# Changes to a minibinder against Ectothiorhodospira lysyl-tRNA synthetase

The target is a class 2 lysyl-tRNA synthetase from Ectothiorhodospira, possibly just one domain of it.

Target sequence: MDKSRLYRHAKELRQQSTDAENLLWYHLRGRRMWGLKFRRQKVIGPYIVDFVCIEAGLIIEADGGQHADRCLRDSERSAFLEQRGFEVLRFWNHEILLETECVLRQIWEVLDRRG

Starting binder sequence: SRLERLYSQTARQFERLLARARNRERRELIQASIERLERARRRGDSLLAVITFRFRFRYLQRLVDADNAQ

Co-folded model of the target and the binder:
């Protein structure tokens, strides 16, 4: 695979990631989700998480597929965050963009269970 | 109203995208989005719903553009 094709693939994935993260943020910000405060791009230990509600102990991550071949690293990341009391929800970027209501319902269900 | 104008603009964007989409799967996703947008409009859903559809439009537009470039 030549360098130009790889660069174009990487750029396309970043654009999808940015859009999915921004859309999800529009739904989470301003205490829109049950009055709970979500924070964006928060540092927890050695990791930067996409979204976190500290009060509910919930982390939400948008995934563009760049982690597909990092299953072990994802397990270590999840274990670290879970050890600190967080539940981690992961959604594909295309799920966030194409099935937004379903993603939001899953978040509601977790918040309801933990609340 | 401003909200109605945004719904109309967004619907026209999807219609124009559908007209130039060649891939069957893409066409089905666009058609479903048109139907969902119209249902949101009839329910009187808020600006947040229209914003959601505008993000979805950009995503589908990129897919159609990539298809047509090949």
């Amino acid at each position: 695979m030549d360098k130009s094709r790889l660069y174009r693939h990487a750029k396309e994935l970043r654009q999808q990631s940015t859009d999915a993260e921004n859309l999800l943020w529009y739904h989470l910000r301003g205490r829109r989700m049950w009055g709970l405060k979500f924070r964006r791009q928060k540092v927890i230990g050695p990791y930067i998480v996409d979204f976190v509600c500290i009060e509910a102990g919930l982390i939400i991550e948008a995934d563009g597929g760049q982690h597909a071949d990092r299953c072990l690293r994802d397990s270590e990341r999840s274990a670290f965050l879970e050890q600190r009391g967080f539940e981690v929800l992961r959604f594909w970027n295309h799920e966030i963009l194409l099935e937004t209501e379903c993603v939001l319902r899953q978040i509601w269900e977790v918040l309801d269970r933990r609340g | 109203s401003r909200l109605e104008r945004l719904y109309s603009q967004t619907a026209r964007q999807f219609e124009r995208l559908l007209a130039r989409a060649r891939n069957r799967e893409r066409r089905e996703l666009i058609q479903a989005s048109i139907e969902r947008l119209e249902r949101a409009r009839r329910r009187g859903d808020s600006l947040l719903a229209v914003i959601t559809f505008r993000f979805r439009f950009r995503y589908l537009q990129r897919l159609v553009d990539a298809d047509n470039a090949q």

All structures and binding changes here are computational predictions, not experimental observations.

## T52S, R56F and R62Q

When T52S, R56F and R62Q go into the starting binder, our working design, predicted binding declines sharply.

All three sit on binder helix 3. Thr52 rests against the target's Leu23 and Thr100 and hydrogen-bonds to His27. Arg56 lies against target Leu98 and hydrogen-bonds to Thr100 and the backbone of Leu97 and Leu98, while Arg62 forms a salt bridge with target Asp19. Phenylalanine cannot supply those hydrogen bonds, which may matter, but the variant has no reliable placement on the target to check.

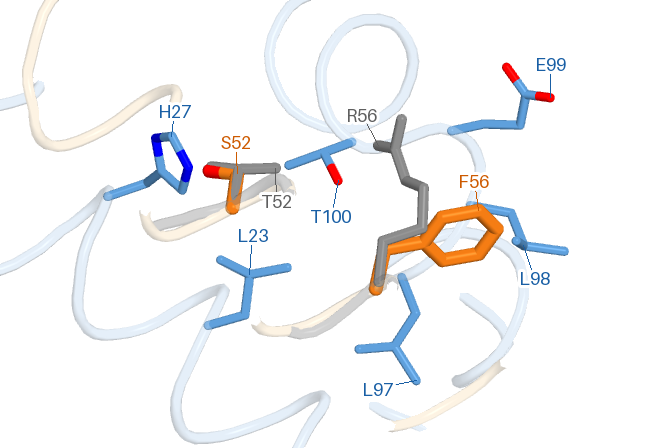
R56F and T52S overlaid on the earlier pose near target Leu23, His27 and Leu97 to Thr100, with old side chains gray, new ones orange and target residues blue. Here and below, any dashes link polar atoms that lie close in one sampled model; only those that persist from model to model count as bonds in the text.

## R58F, L60F and R62Q

R58F, L60F and R62Q together are expected to lower affinity greatly.

In the working design, Arg58 only grazes target Asp19, and Leu60 nestles against target Leu98. The new complex is too uncertain to read. Removing both positive charges near Asp19 could hurt, as could a bulkier ring beside Leu98.

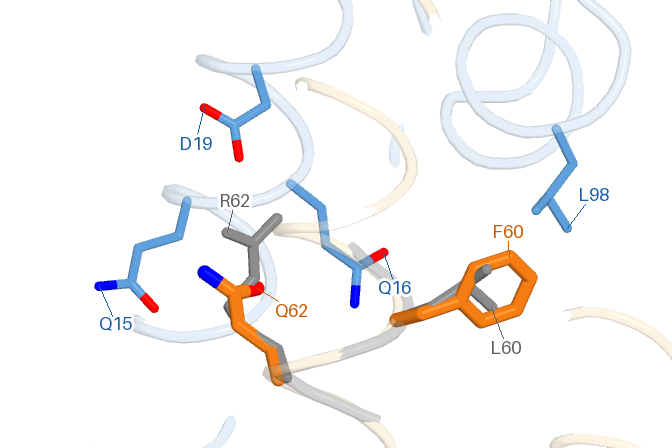
R62Q and L60F overlaid on the earlier pose, with target Gln15, Gln16, Asp19 and Leu98.

## T52H, R56I and Y59N

The predicted effect of T52H, R56I and Y59N is much weaker binding.

Binder Tyr59 spreads its ring across target Gln16, Leu97 and Leu98, a surface that asparagine is probably too small and polar to cover. Isoleucine also lacks Arg56's hydrogen-bonding groups, and histidine needs more room than Thr52. No dependable pose emerges, and any of these could contribute.

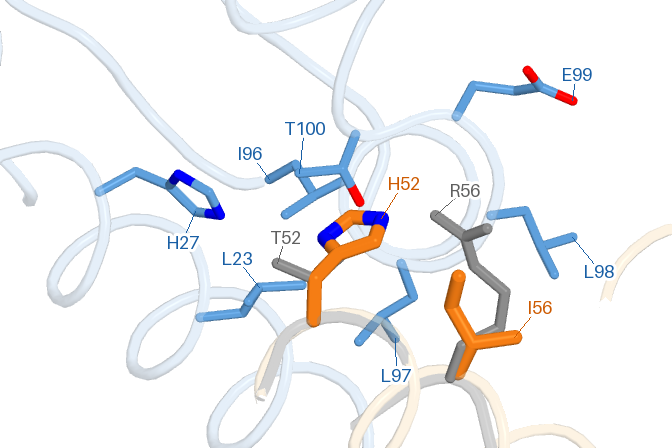
T52H and R56I overlaid on the earlier pose, with target Leu23, His27 and Ile96 to Thr100.

## R58Y, Y59R and R62Y

With R58Y, Y59R and R62Y in the working design, modelled binding drops steeply.

The binder loses its arginines near target Asp19 and gains one where Tyr59 meets the target's leucines. That looks like a poor match of charge to surface, although the new contacts cannot be established.

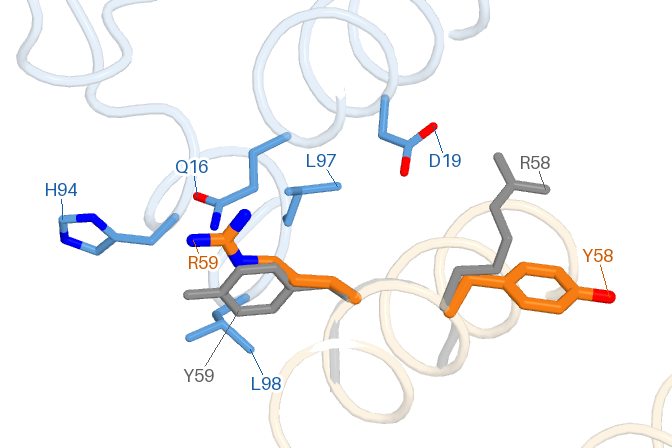
Y59R and R58Y overlaid on the earlier pose, with target Gln16, Asp19, His94, Leu97 and Leu98.

## F55M, R56Y and Y59A

F55M, R56Y and Y59A are expected to cost a great deal of affinity.

Binder Phe55 lies along the target helix carrying Asp19, Asn22, Leu23 and Tyr26. This design removes that ring and Tyr59's, and replaces Arg56 too. The model cannot settle on a complex, plausibly because so much of helix 3's contact surface changes at once.

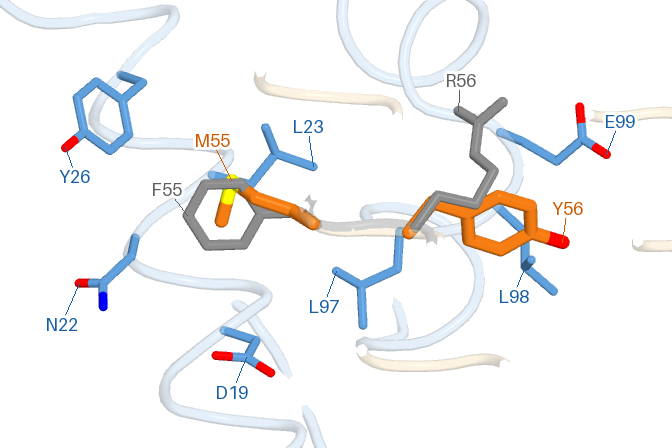
R56Y and F55M overlaid on the earlier pose, with target Asp19, Asn22, Leu23, Tyr26 and Leu97 to Glu99.

## L48F

The computed result of L48F is far weaker binding.

Leu48, early in binder helix 3, fits against target Tyr26 and His27. Phenylalanine is hydrophobic too, yet this change alone leaves the binding mode unresolved. My reading is that the site cannot easily take a larger, flat, rigid side chain.

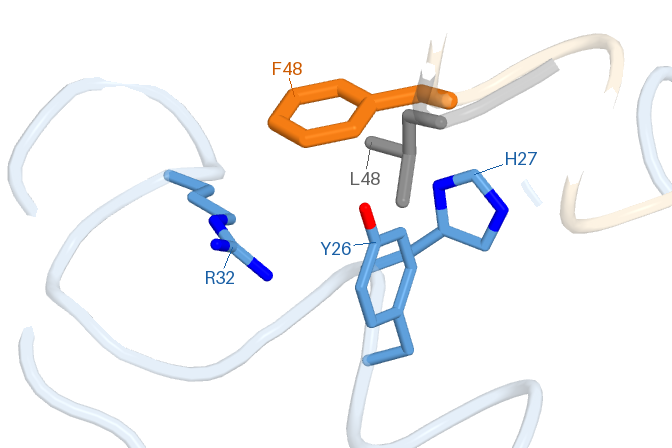
L48F with target Tyr26, His27 and Arg32.

## R36F

When R36F is introduced, predicted binding falls a long way.

Arg36 reaches from binder helix 2 to form a salt bridge with target Glu99 and a hydrogen bond to the Leu98 backbone. Phenylalanine can make neither, and no trustworthy pose is found. Lost contacts need not be the cause, though: a greasy ring may itself be unwelcome in this polar spot.

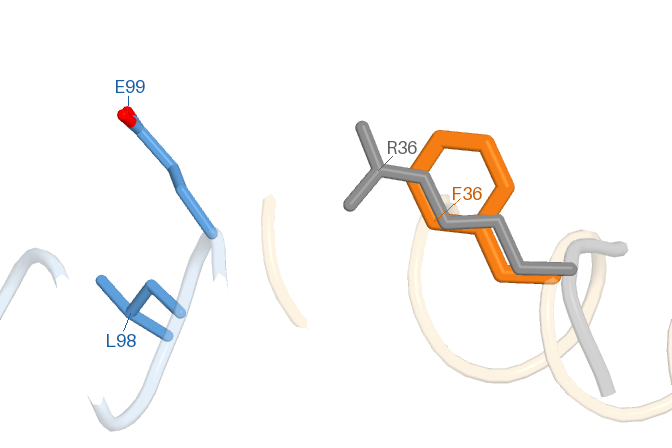
R36F with target Leu98 and Glu99.

## R36N, R56K and R62V

R36N, R56K and R62V are expected to reduce affinity severely.

The salt bridges to target Glu99 and Asp19 both lose their binder arginine. Lysine keeps the charge at 56, but its single amino group may not reproduce arginine's spread of hydrogen bonds around target Leu97, Leu98 and Thr100. The placement is uncertain, and these effects cannot be separated.

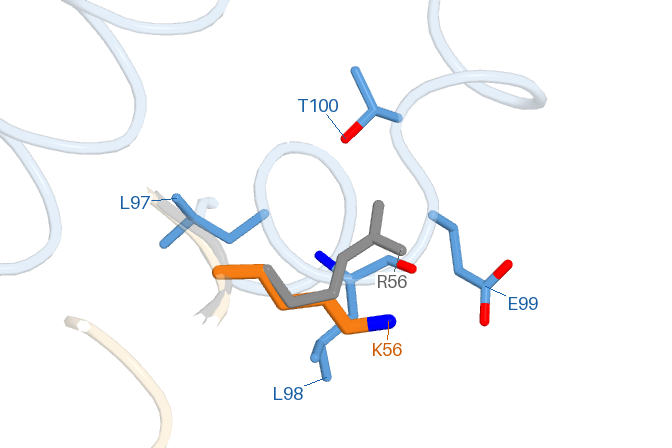
R56K overlaid on the earlier pose, with target Leu97 to Thr100.

## F55Y, R56G and Y59R

The modelled effect of F55Y, R56G and Y59R is a large loss of binding.

Position 55 keeps its ring, but glycine removes the side chain that bonds to the target backbone and tends to loosen helices. Arginine also puts a charge where Tyr59 covers target leucines. Without a credible complex, those two are only suspects.

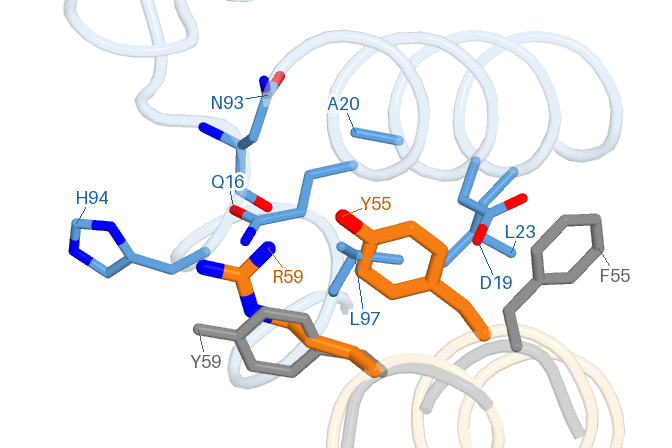
F55Y and Y59R overlaid on the earlier pose, with target residues including Gln16, Asp19, Leu23, His94 and Leu97.

## F55Y

When F55Y goes into the working design alone, predicted binding improves.

Tyr55 touches the same target residues as Phe55: Asp19, Asn22, Leu23 and Tyr26. A hydroxyl may suit this partly polar surface, but no new hydrogen bond appears, so the contacts do not explain the gain. It does suggest that the previous design's trouble came from R56G, Y59R or both. F55Y is carried forward.

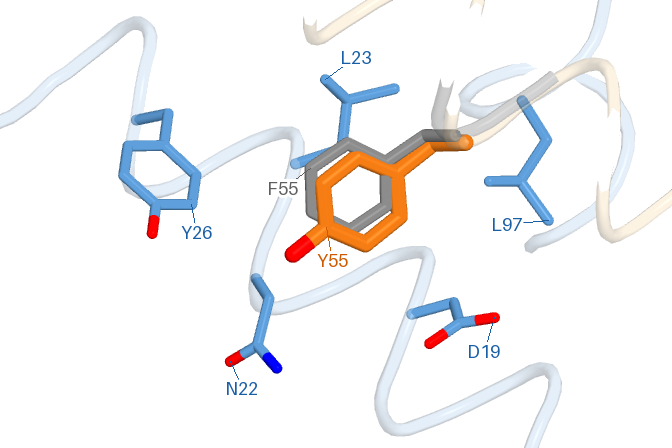
F55Y with target Asp19, Asn22, Leu23, Tyr26 and Leu97.

## E28A, R36K and R62Q

E28A, R36K and R62Q are expected to raise affinity.

Position 28, on binder helix 2, has no lasting target contact before or after. Lys36 gives up Arg36's salt bridge to target Glu99 without finding another partner. Gln62 trades Arg62's contact with target Gln15 and salt bridge to Asp19 for a hydrogen bond to Gln16. Binder Tyr59 also gains contact with target His94.

No single change can take the credit, but neither salt bridge is indispensable in this background. That points toward the ring itself as the problem in R36F. All three changes join the working design.

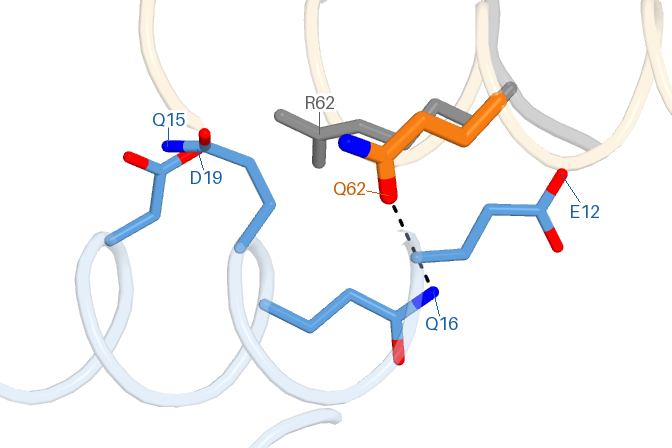
R62Q with target Glu12, Gln15, Gln16 and Asp19.

## R56K, R58L and Q62L

The predicted outcome of R56K, R58L and Q62L is much weaker binding.

In the working design, Arg58 now forms the salt bridge to target Asp19. Leucines can provide neither that nor Gln62's hydrogen bond to target Gln16, and lysine again stands in for Arg56. The pose becomes unreliable, perhaps because so many polar contacts are disturbed together.

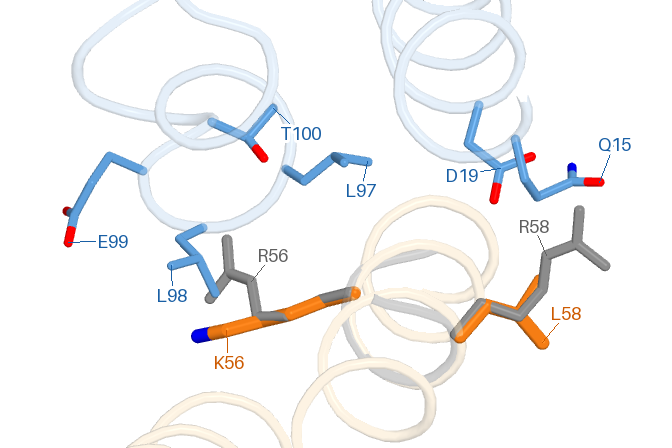
R56K and R58L overlaid on the earlier pose, with target Gln15, Asp19 and Leu97 to Thr100.

## L48Y, Y59F and A66P

With L48Y, Y59F and A66P introduced, computed binding declines heavily.

Tyrosine puts another ring against target Tyr26 and His27, echoing L48F. Phenylalanine drops Tyr59's hydroxyl near target Gln16, His94, Leu97 and Leu98. Binder Ala66 has no stable target contact, but proline could distort the end of helix 3. No clear complex results, and the mild Y59F cannot be judged separately.

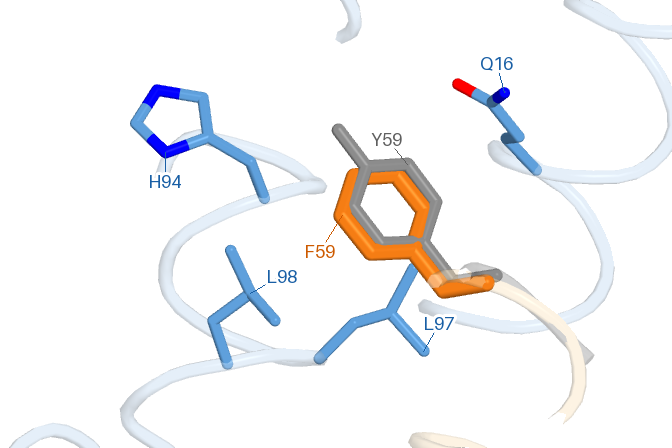
Y59F with target Gln16, His94, Leu97 and Leu98.

## L6E, L47M and L63Q

L6E, L47M and L63Q are expected to increase affinity.

Position 6 on binder helix 1 and position 47 on helix 3 make no consistent target contact in either form. Leu63 makes none either, while Gln63 just brushes target Gln16. That is too little to explain the result. Swapping leucines for polar residues might benefit the binder's own surface, but that is a guess. All three changes are kept.

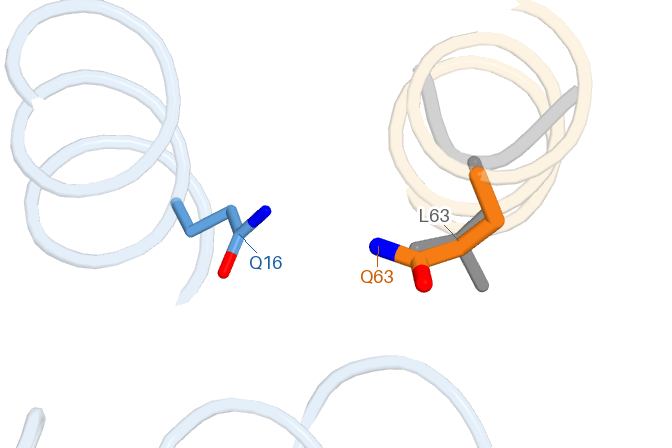
L63Q with target Gln16.

## I51W

The predicted effect of I51W is that binding gets far weaker.

Ile51, on binder helix 3, only skims target Tyr26, whereas Trp51 sits firmly against it. So more contact comes with a worse prediction, and the contacts do not show why. The large indole may disturb how neighbouring Leu48 and Tyr55 meet the same tyrosine.

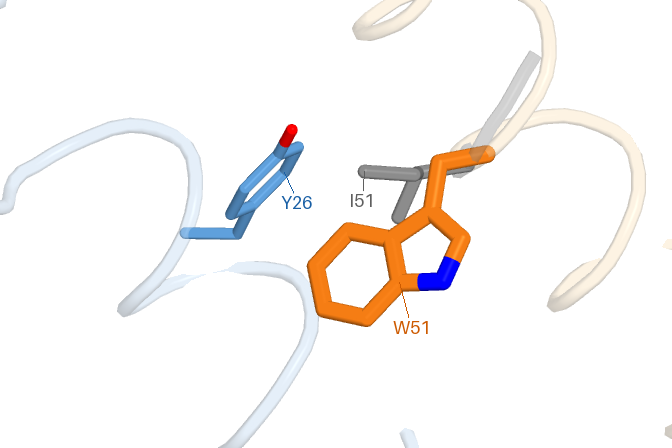
I51W with target Tyr26.

## L48F, Y59A and Q63E

When L48F, Y59A and Q63E enter the working design, predicted binding plunges.

L48F, beside target Tyr26 and His27, has already fared badly alone. Alanine also strips away the ring covering target His94, Leu97 and Leu98, while glutamate adds charge at the faint Gln16 contact. With the pose undetermined, this says little about those last two changes individually.

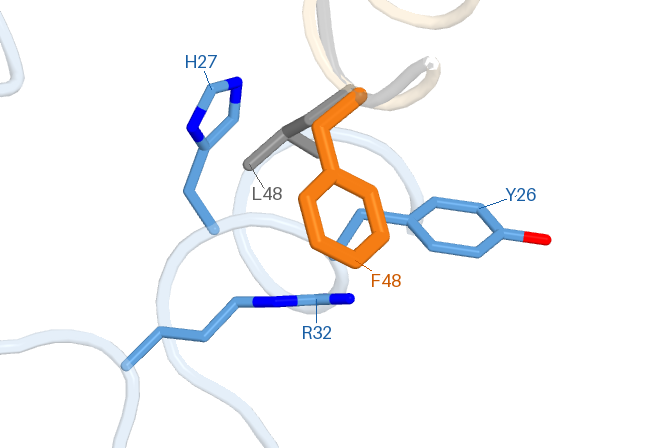
L48F overlaid on the earlier pose, with target Tyr26, His27 and Arg32.

## F53M, Y55W and Y59I

F53M, Y55W and Y59I are expected to lower affinity drastically.

Binder Phe53, on helix 3, has only a marginal contact with target Glu101, so the two tyrosines are the likelier explanation. Tryptophan may be too large for the site around target Leu23, and isoleucine lacks Tyr59's reach and flat face. The model offers no convincing arrangement to confirm either idea.

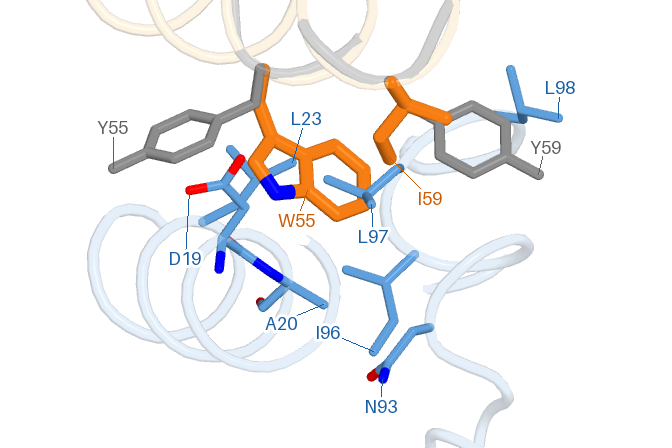
Y55W and Y59I overlaid on the earlier pose, with target residues including Asp19, Leu23, Leu97 and Leu98.

## The final design

The best design carries L6E, E28A, R36K, L47M, F55Y, R62Q and L63Q. It is predicted to bind far better than the starting binder, and its interface is modelled with confidence.

Final sequence: SRLEREYSQTARQFERLLARARNRERRALIQASIEKLERARRRGDSMLAVITFRYRFRYLQQQVDADNAQ

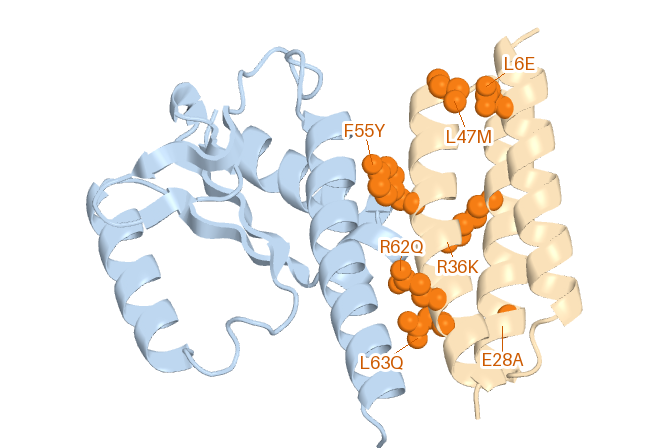
The final complex, with the target pale blue, the binder pale orange and side chains that differ from the start as orange spheres.

## What this target wants from a binder

The predictions favor an interface carried by binder helix 3. Its hydrophobic contacts come from Leu48 against target Tyr26 and His27, Tyr55 along Asp19, Asn22, Leu23 and Tyr26, Tyr59 across Gln16, His94, Leu97 and Leu98, and Leu60 against Leu98. Tyrosine over phenylalanine at 55 is the only predicted gain traced to a single change.

Polar side chains complete the fit. Small Thr52 sits against target Leu23 and Thr100 and hydrogen-bonds to His27. Arg56 bonds to the target's Leu97 backbone and Thr100, and in the final design forms a salt bridge with Glu101. Arg58 pairs with target Asp19, while neutral Gln62 touches Glu12 and hydrogen-bonds to Gln16. Every design replacing Thr52, Arg56, Arg58, Tyr59 or Leu60 fares much worse, though always with other changes present, so keeping each is prudent rather than proven.

The predictions disfavor added aromatic bulk: phenylalanine at 36 or 48 and tryptophan at 51 each cause a large computed loss alone. They leave more freedom at the margins, where lysine at 36 and glutamine at 62 and 63 all appear in improved designs.